A tyrosine on an exposed β-strand marks the binding site of this target, a DUF2251 domain-containing protein from Sphingomonas. The binder, an 81-residue minibinder, pairs its own strands with that strand and lays its first helix alongside. All structures and all effects on binding described here are computed, not measured.

Target sequence: MPHHFAVIDIYESAIQSKGQFGVVFKRDDESAYFYLLDMHKPAGNAIIAALDVGPAISVRSDAPVRVRWSEVSSVAGLFVGDVLTAIFETHSDEPKGRFVMHEDFRLF

Starting binder sequence: MLSERSREAARRFLELRAELLREVYNRLLALPDPDDEEAIERVAREAEEEIDRRMRAAGFRVRVSRLTIARGNLPYPLRRR

Predicted starting complex, target first:
């Protein structure tokens, strides 16, 4: 029988004190997800994008996970062991999550 | 394979988390000085404690939880080496 309540291993959040957006990282024993939230929307509709980061986190270690907003651009980053791993870009009307490419480190 | 109960639990988690984060966001908007680092840190610290308590009261088991507030356009630590 499956368990009735969710077991959450780690979650990290970052919001902008002067911006519109927040991010949440959640890892449990089944999945790892990086979410973008619109803080101007009601809680039921606040998640506007999600990225399955299980492939990048499946190398299980005790490496710390952090989420942060860029100081120079409208980009949030997921860091695993201080290595930038995934981002959300919020410049467009349809923000997307994606895994980092070589040039993305400059956005932080 | 995720069951319907697992999907429902994930939805409940995300909705509650979004609600709690919106409460923190509104407290930050109410600060007299949006650049007051000490006040922002106090809001963040109190929020971490409140969020942890409310998530557990809702039946979620959480091992590690952290909230970070970006201040203006300069999240910490800075990008420079």
């Amino acid at each position: 029988m499956p368990h009735h309540f969710a077991v959450i291993d780690i979650y990290e959040s970052a919001i902008q004190s002067k911006g519109q957006f927040g991010v949440v990282f959640k890892r449990d024993d089944e999945s790892a997800y990086f979410y973008l939230l619109d803080m101007h929307k009601p809680a039921g509709n606040a998640i506007i994008a999600a990225l399955d980061v299980g492939p990048a986190i499946s190398v299980r270690s005790d490496a710390p996970v952090r989420v942060r907003w860029s100081e120079v651009s409208s980009v949030a980053g997921l860091f695993v062991g201080d290595v930038l791993t995934a981002i959300f870009e919020t410049h467009s009307d349809e923000p997307k999550g994606r895994f980092v490419m070589h040039e993305d480190f400059r956005l932080f | 394979m995720l069951s319907e109960r697992s999907r429902e639990a994930a939805r409940r988690f995300l909705e509650l988390r979004a609600e709690l984060l919106r409460e923190v966001y509104n407290r930050l908007l109410a600060l007299p000085d949006p650049d007051d680092e000490e006040a922002i840190e106090r809001v963040a610290r109190e929020a971490e404690e409140e969020i942890d308590r409310r998530m557990r009261a809702a039946g979620f088991r959480v091992r590690v939880s952290r909230l970070t507030i970006a201040r203006g356009n300069l999240p910490y630590p800075l990008r420079r080496r």

The tyrosine is the target's Y11, on the strand running from D9 to Q16. Each variant is built on, and compared with, the template, the best design up to that point.

## Variant 1: R17A

Given R17A, predicted binding rises sharply. In the binder's first helix, R17 hydrogen-bonds to the target's Y11 and S13 and leans on V24. Alanine keeps only a contact with Y11. Giving up hydrogen bonds can pay when the group that makes them is large and costly to bury, and the likely reading is that a methyl group lets the helix settle against the tyrosine. R17A enters the template.

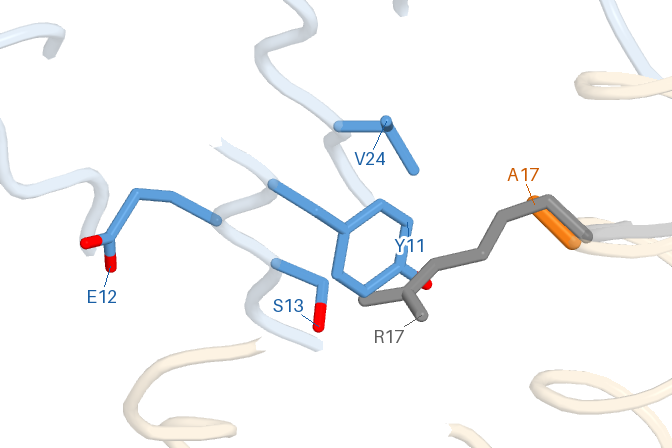
R17A near the target's Y11, E12, S13 and V24, with the old side chain gray, the new one orange and target residues blue. These views use one predicted model apiece and draw its polar contacts as dashes; some don't hold up in repeat predictions, and the text doesn't count them.

## Variant 2: A18L

The A18L form of the binder is predicted to grip the target less tightly. One position along the helix, A18 rests against the target's A43, and leucine reaches further, to L37, M39 and A46. These are chemically suitable partners, so the contacts alone do not explain the loss; the space may be too tight. The template keeps A18.

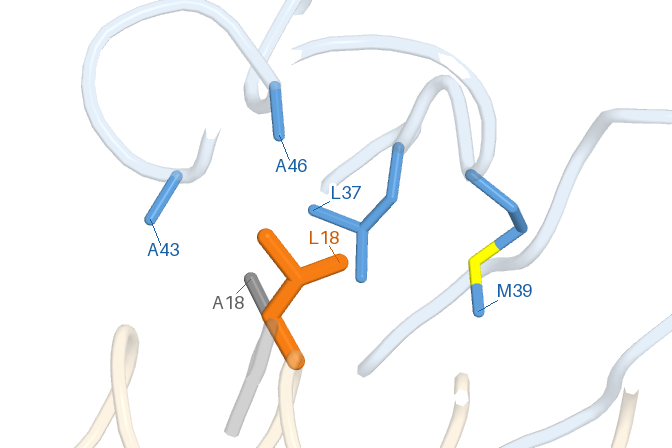
A18L beside the target's L37, M39, A43 and A46.

## Variant 3: F60V

The F60V variant's computed affinity decreases. F60, in the loop before the binder's first strand, touches the target's A6. Valine meets I8 instead, and the binder shifts on the target. The aromatic ring may help position this end of the interface in a way that a short, branched side chain cannot. F60 stays.

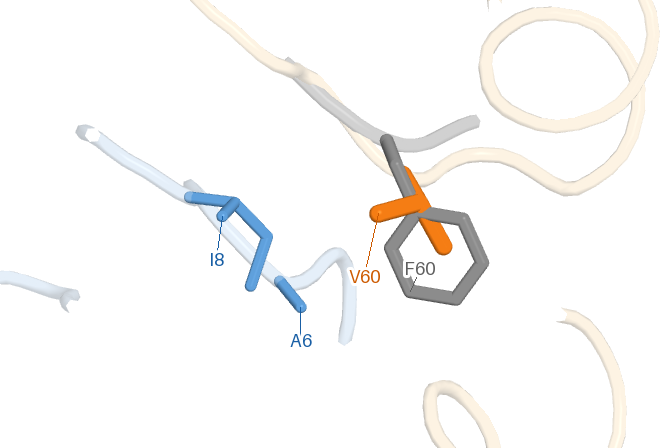
F60V with the target's A6 and I8.

## Variant 4: L28K+F60L

L28K+F60L is predicted to give a poorer binder than the template. L28 in the first helix covers the target's I15 and S17, whereas lysine only grazes S17. Leucine at binder position 60 finds no stable partner, and the binder's second strand loses contacts with the target's A14, I15 and S17. Both edits remove nonpolar contact, so the loss cannot be assigned to either, and neither is kept.

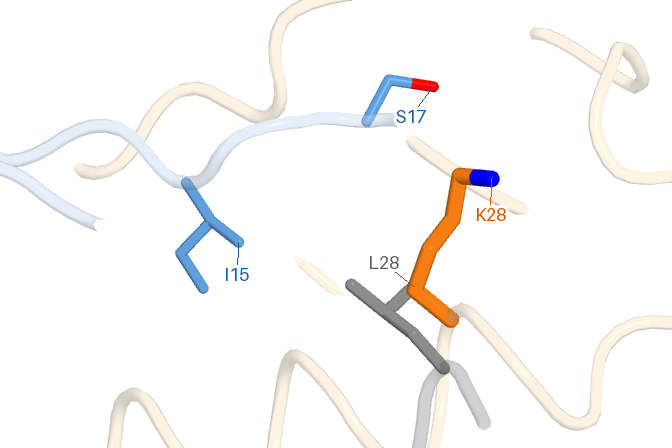
L28K next to the target's I15 and S17.

## Variant 5: A10Q+S65G

A10Q+S65G is favorable for predicted binding. A10 in the first helix hardly reaches the target's K26, while glutamine is long enough to hydrogen-bond to the target's Y35. In the loop after the binder's first strand, S65 only brushes the target's Y11, but glycine forms a backbone hydrogen bond with it, perhaps by adopting angles that serine finds awkward. Either edit or both could be responsible, and both join the template.

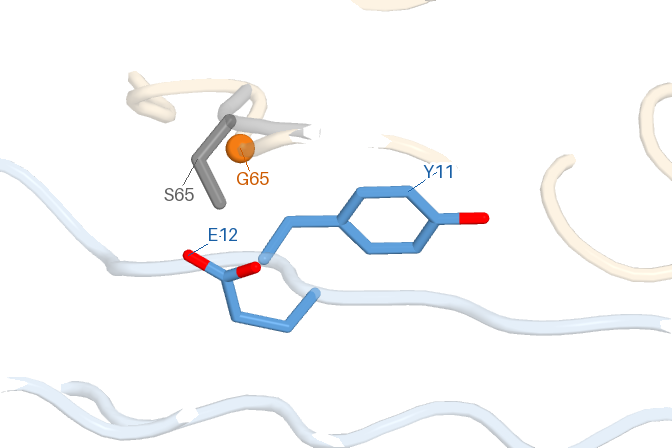
S65G alongside the target's Y11 and E12.

## Variant 6: E15F

With E15F, modelled binding stays about level. E15 in the first helix lies against G44 in a target loop, and phenylalanine adds a contact with A43. That an acid and an aromatic ring serve about equally suggests a position on the rim, where the target discriminates little. The template is unchanged.

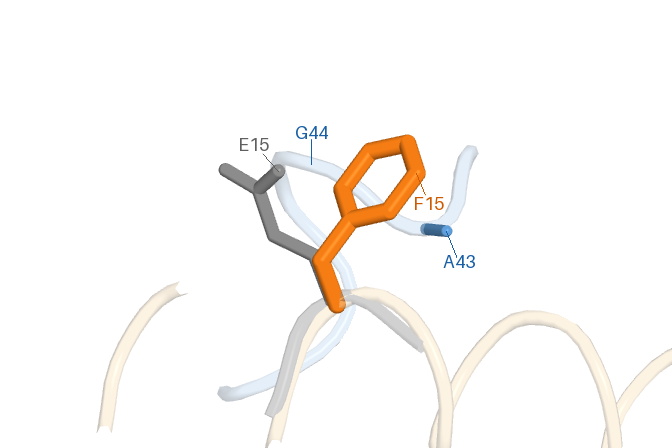
E15F by the target's A43 and G44.

## Variant 7: Q10F

The Q10F form is expected to hold the target less tightly. The binder's glutamine hydrogen-bonds to the target's Y35; phenylalanine cannot, and lies against Y33 instead. With the target's K26 and D28 nearby, this patch probably suits a polar amide better than a nonpolar ring. Q10 is retained.

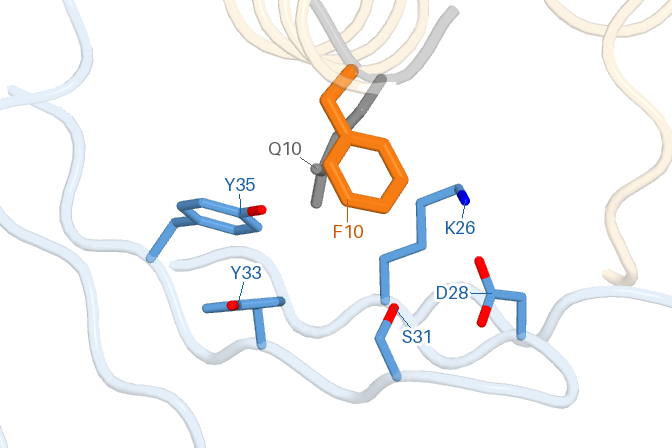
Q10F among the target's K26, D28, S31, Y33 and Y35.

## Variant 8: L21V

The L21V variant's predicted affinity is roughly maintained. L21, in the middle of the first helix, contacts the target's S13, I15 and M39. Valine lets go of S13 but keeps the two hydrophobic partners, while neighboring binder residues trade contacts with I15. A somewhat smaller aliphatic group appears sufficient, but with no clear gain L21 remains.

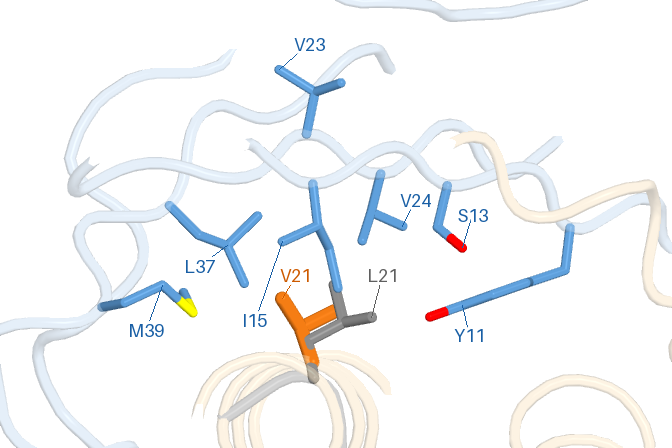
L21V with the target's S13, I15, V24, L37 and M39.

## Variant 9: I69M

I69M likely makes a poorer binder than the template, by prediction. I69, on the binder's second strand, lies against the target's I15 and S17. Methionine keeps only I15, the binder's L21 and L28 lose touch with that residue, and the binder's A70 loses its backbone pairing with S17. β-Branched residues favor strand geometry, so isoleucine may steady this segment better than flexible methionine. The edit is set aside.

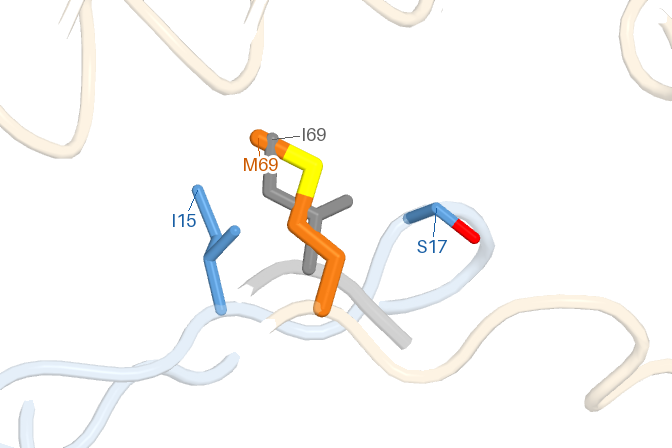
I69M against the target's I15 and S17.

## Variant 10: P34Q

P34Q is about neutral for computed binding. This position, in the loop after the binder's first helix, makes only glancing contact with the target's K18, whether it holds proline or glutamine. So marginal a contact presumably offers little to gain or lose. The template keeps proline.

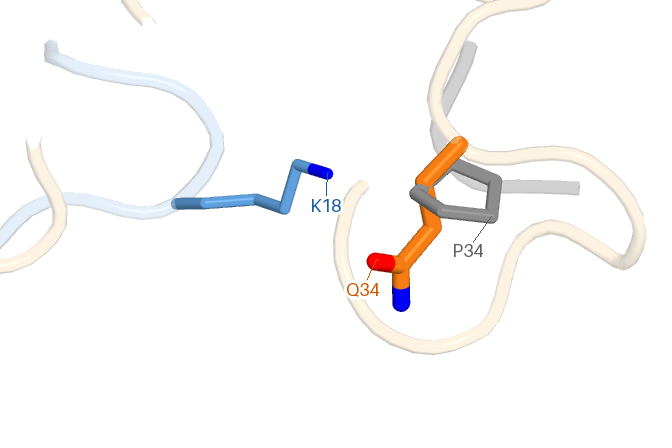
P34Q near the target's K18.

## Variant 11: R63W

Given R63W, predicted binding holds roughly steady. R63, on the binder's first strand, makes backbone hydrogen bonds with the target's D9 and Y11 and touches I10. Tryptophan gives up the I10 contact, which the binder's V62 picks up, and preserves the hydrogen bonds. The main chain seems to do the work here, allowing very different side chains. R63 stays.

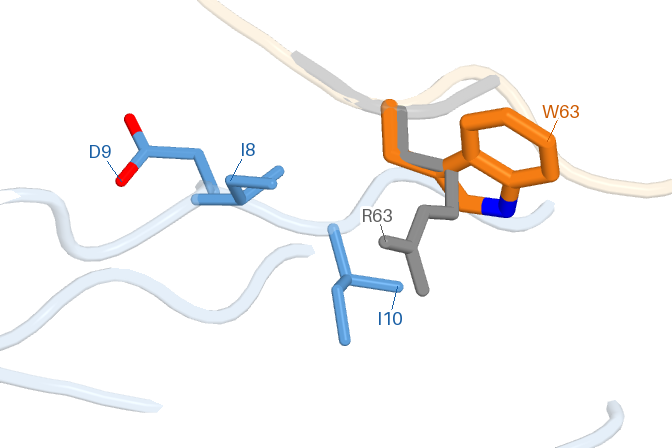
R63W along the target's I8, D9 and I10.

## Variant 12: A17K

The A17K form is predicted to grip the target far less tightly. The binder's alanine sits against the target's Y11, whereas lysine hydrogen-bonds to S13 and reaches V24, much as the original arginine does. Strand pairing also suffers: the binder's R61 and R63 lose backbone bonds to the target's D9 and Y11, respectively. Arginine and lysine both fare much worse than alanine, which suggests that this spot rejects length, positive charge or both. A17 is kept.

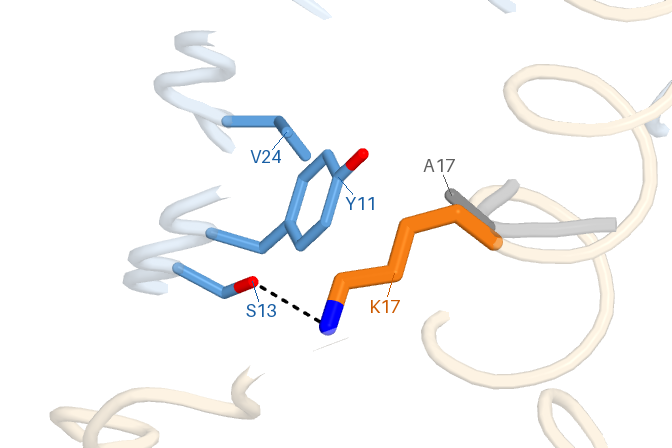
A17K beside the target's Y11, S13 and V24.

## Variant 13: V24S

The V24S variant's expected affinity is essentially unchanged. The binder's V24, in the first helix, rests on the target's I15, which serine scarcely reaches. The binder's L21, L28 and I69 also surround I15, and may make this contact dispensable. The template retains valine.

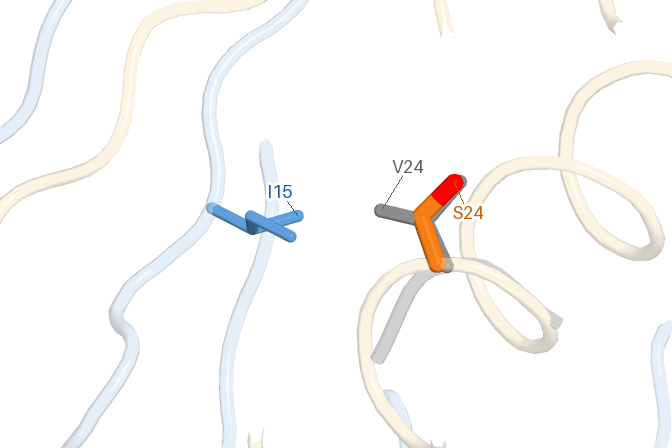
V24S next to the target's I15.

## Variant 14: L21W

L21W is predicted to give a far poorer binder than the template. Tryptophan retains the leucine's contacts with the target's S13, I15 and M39 and extends to G22, V23, V24 and L37. Elsewhere, the binder's E15 parts from the target's G44, and the binder's T68 loses a hydrogen bond to the backbone of the target's V67. Since valine is tolerated, the likely problem is size, with the indole wedging the surfaces apart. L21 remains.

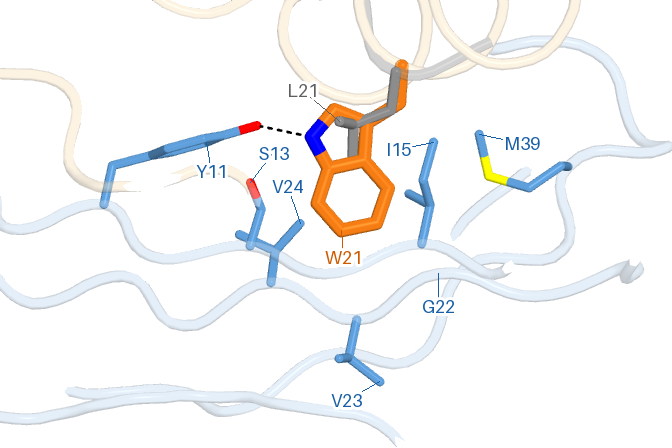
L21W among the target's S13, I15, G22, V23, V24 and M39.

## Variant 15: Y25K

Y25K is favorable for modelled binding. Y25, late in the first helix, touches the target's G19, M39 and H40, with hydrogen bonds to H40 and the G19 backbone. Lysine keeps the bond to G19, leaves M39 and H40, and lies along S17. The contacts do not readily explain the gain, though a flexible, positively charged chain may fit this polar loop more easily than a rigid ring. Y25K enters the template.

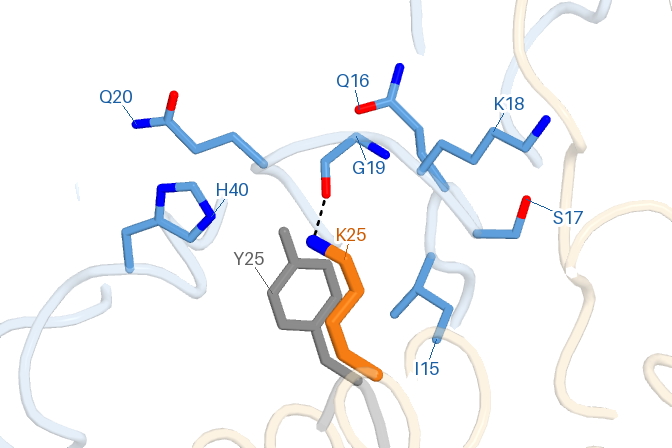
Y25K with the target's S17, K18, G19, Q20 and H40.

## Variant 16: N73V

With N73V, computed binding stays about level. N73, in the loop beyond the binder's second strand, just brushes the target's S74, and valine comes similarly lightly against the target's E71, V72 and S73. Neither engages firmly, which probably accounts for the indifference. N73 is retained.

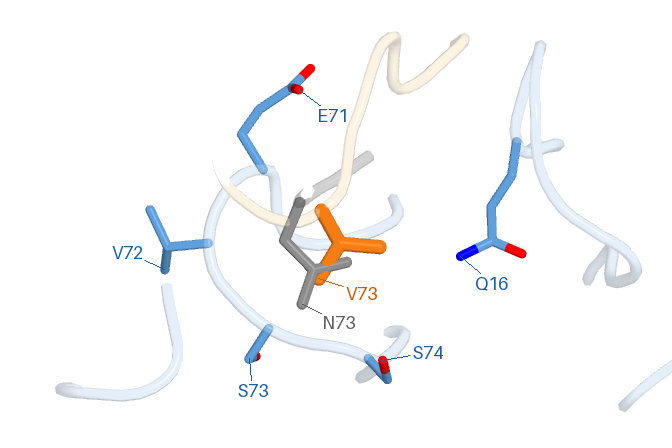
N73V near the target's E71, V72, S73 and S74.

## Variant 17: K25R

The K25R form is predicted to grip the target about as tightly. Arginine gives up the lysine's contact with the target's S17 and its hydrogen bond to G19, lying against M39 instead, and the salt bridge from the binder's D35 to the target's K18 disappears. Neither polar link therefore seems essential; the length and charge that arginine shares with lysine may matter more. The template keeps K25.

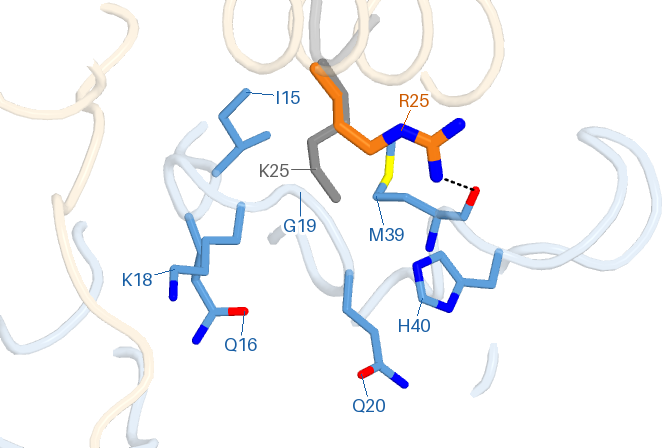
K25R with the target's K18, G19, Q20, M39 and H40.

## What the target asks of a binder

The best design carries A10Q+R17A+Y25K+S65G. It is predicted to bind far better than the starting design, and its interface is modelled with confidence.

Final binder sequence: MLSERSREAQRRFLELAAELLREVKNRLLALPDPDDEEAIERVAREAEEEIDRRMRAAGFRVRVGRLTIARGNLPYPLRRR

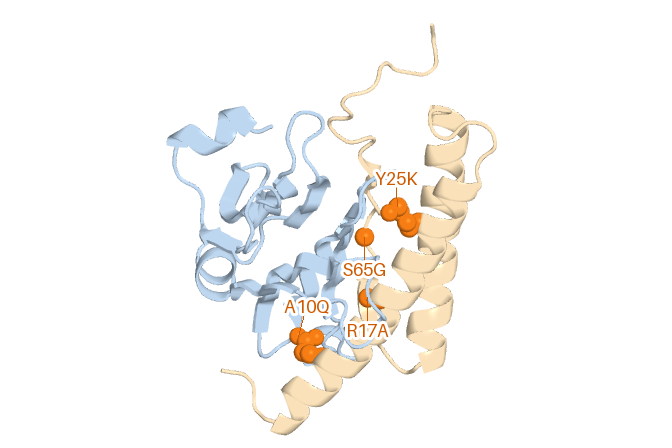
The final complex, with the target pale blue, the binder pale orange and side chains that differ from the start shown as orange spheres.

The predictions favor continuous backbone pairing with the target from D9 to S17, supplied by binder positions 61, 63, 65, 68 and 70. The side chain can vary at 63, while β-branched isoleucine is preferred to methionine at 69. Glycine at 65 is supported only together with Q10, and phenylalanine is preferred to valine at 60.

On the binder's helix, they most strongly favor a small residue at 17, against the target's Y11. Position 18 is better as alanine than leucine, and 21 suits a moderate aliphatic side chain facing the target's I15 and M39. L28 also covers I15, though its contribution is not isolated. Polar residues suit the flanks: glutamine at 10, which hydrogen-bonds to the target's K26 in the final model, and lysine or arginine at 25, near the target's G19 loop. Binder positions 15, 24, 34 and 73 tolerate the edits tried.

The main things to avoid are long, basic side chains at 17 and added bulk at 18 or 21, where touching more of the target comes with weaker predicted binding.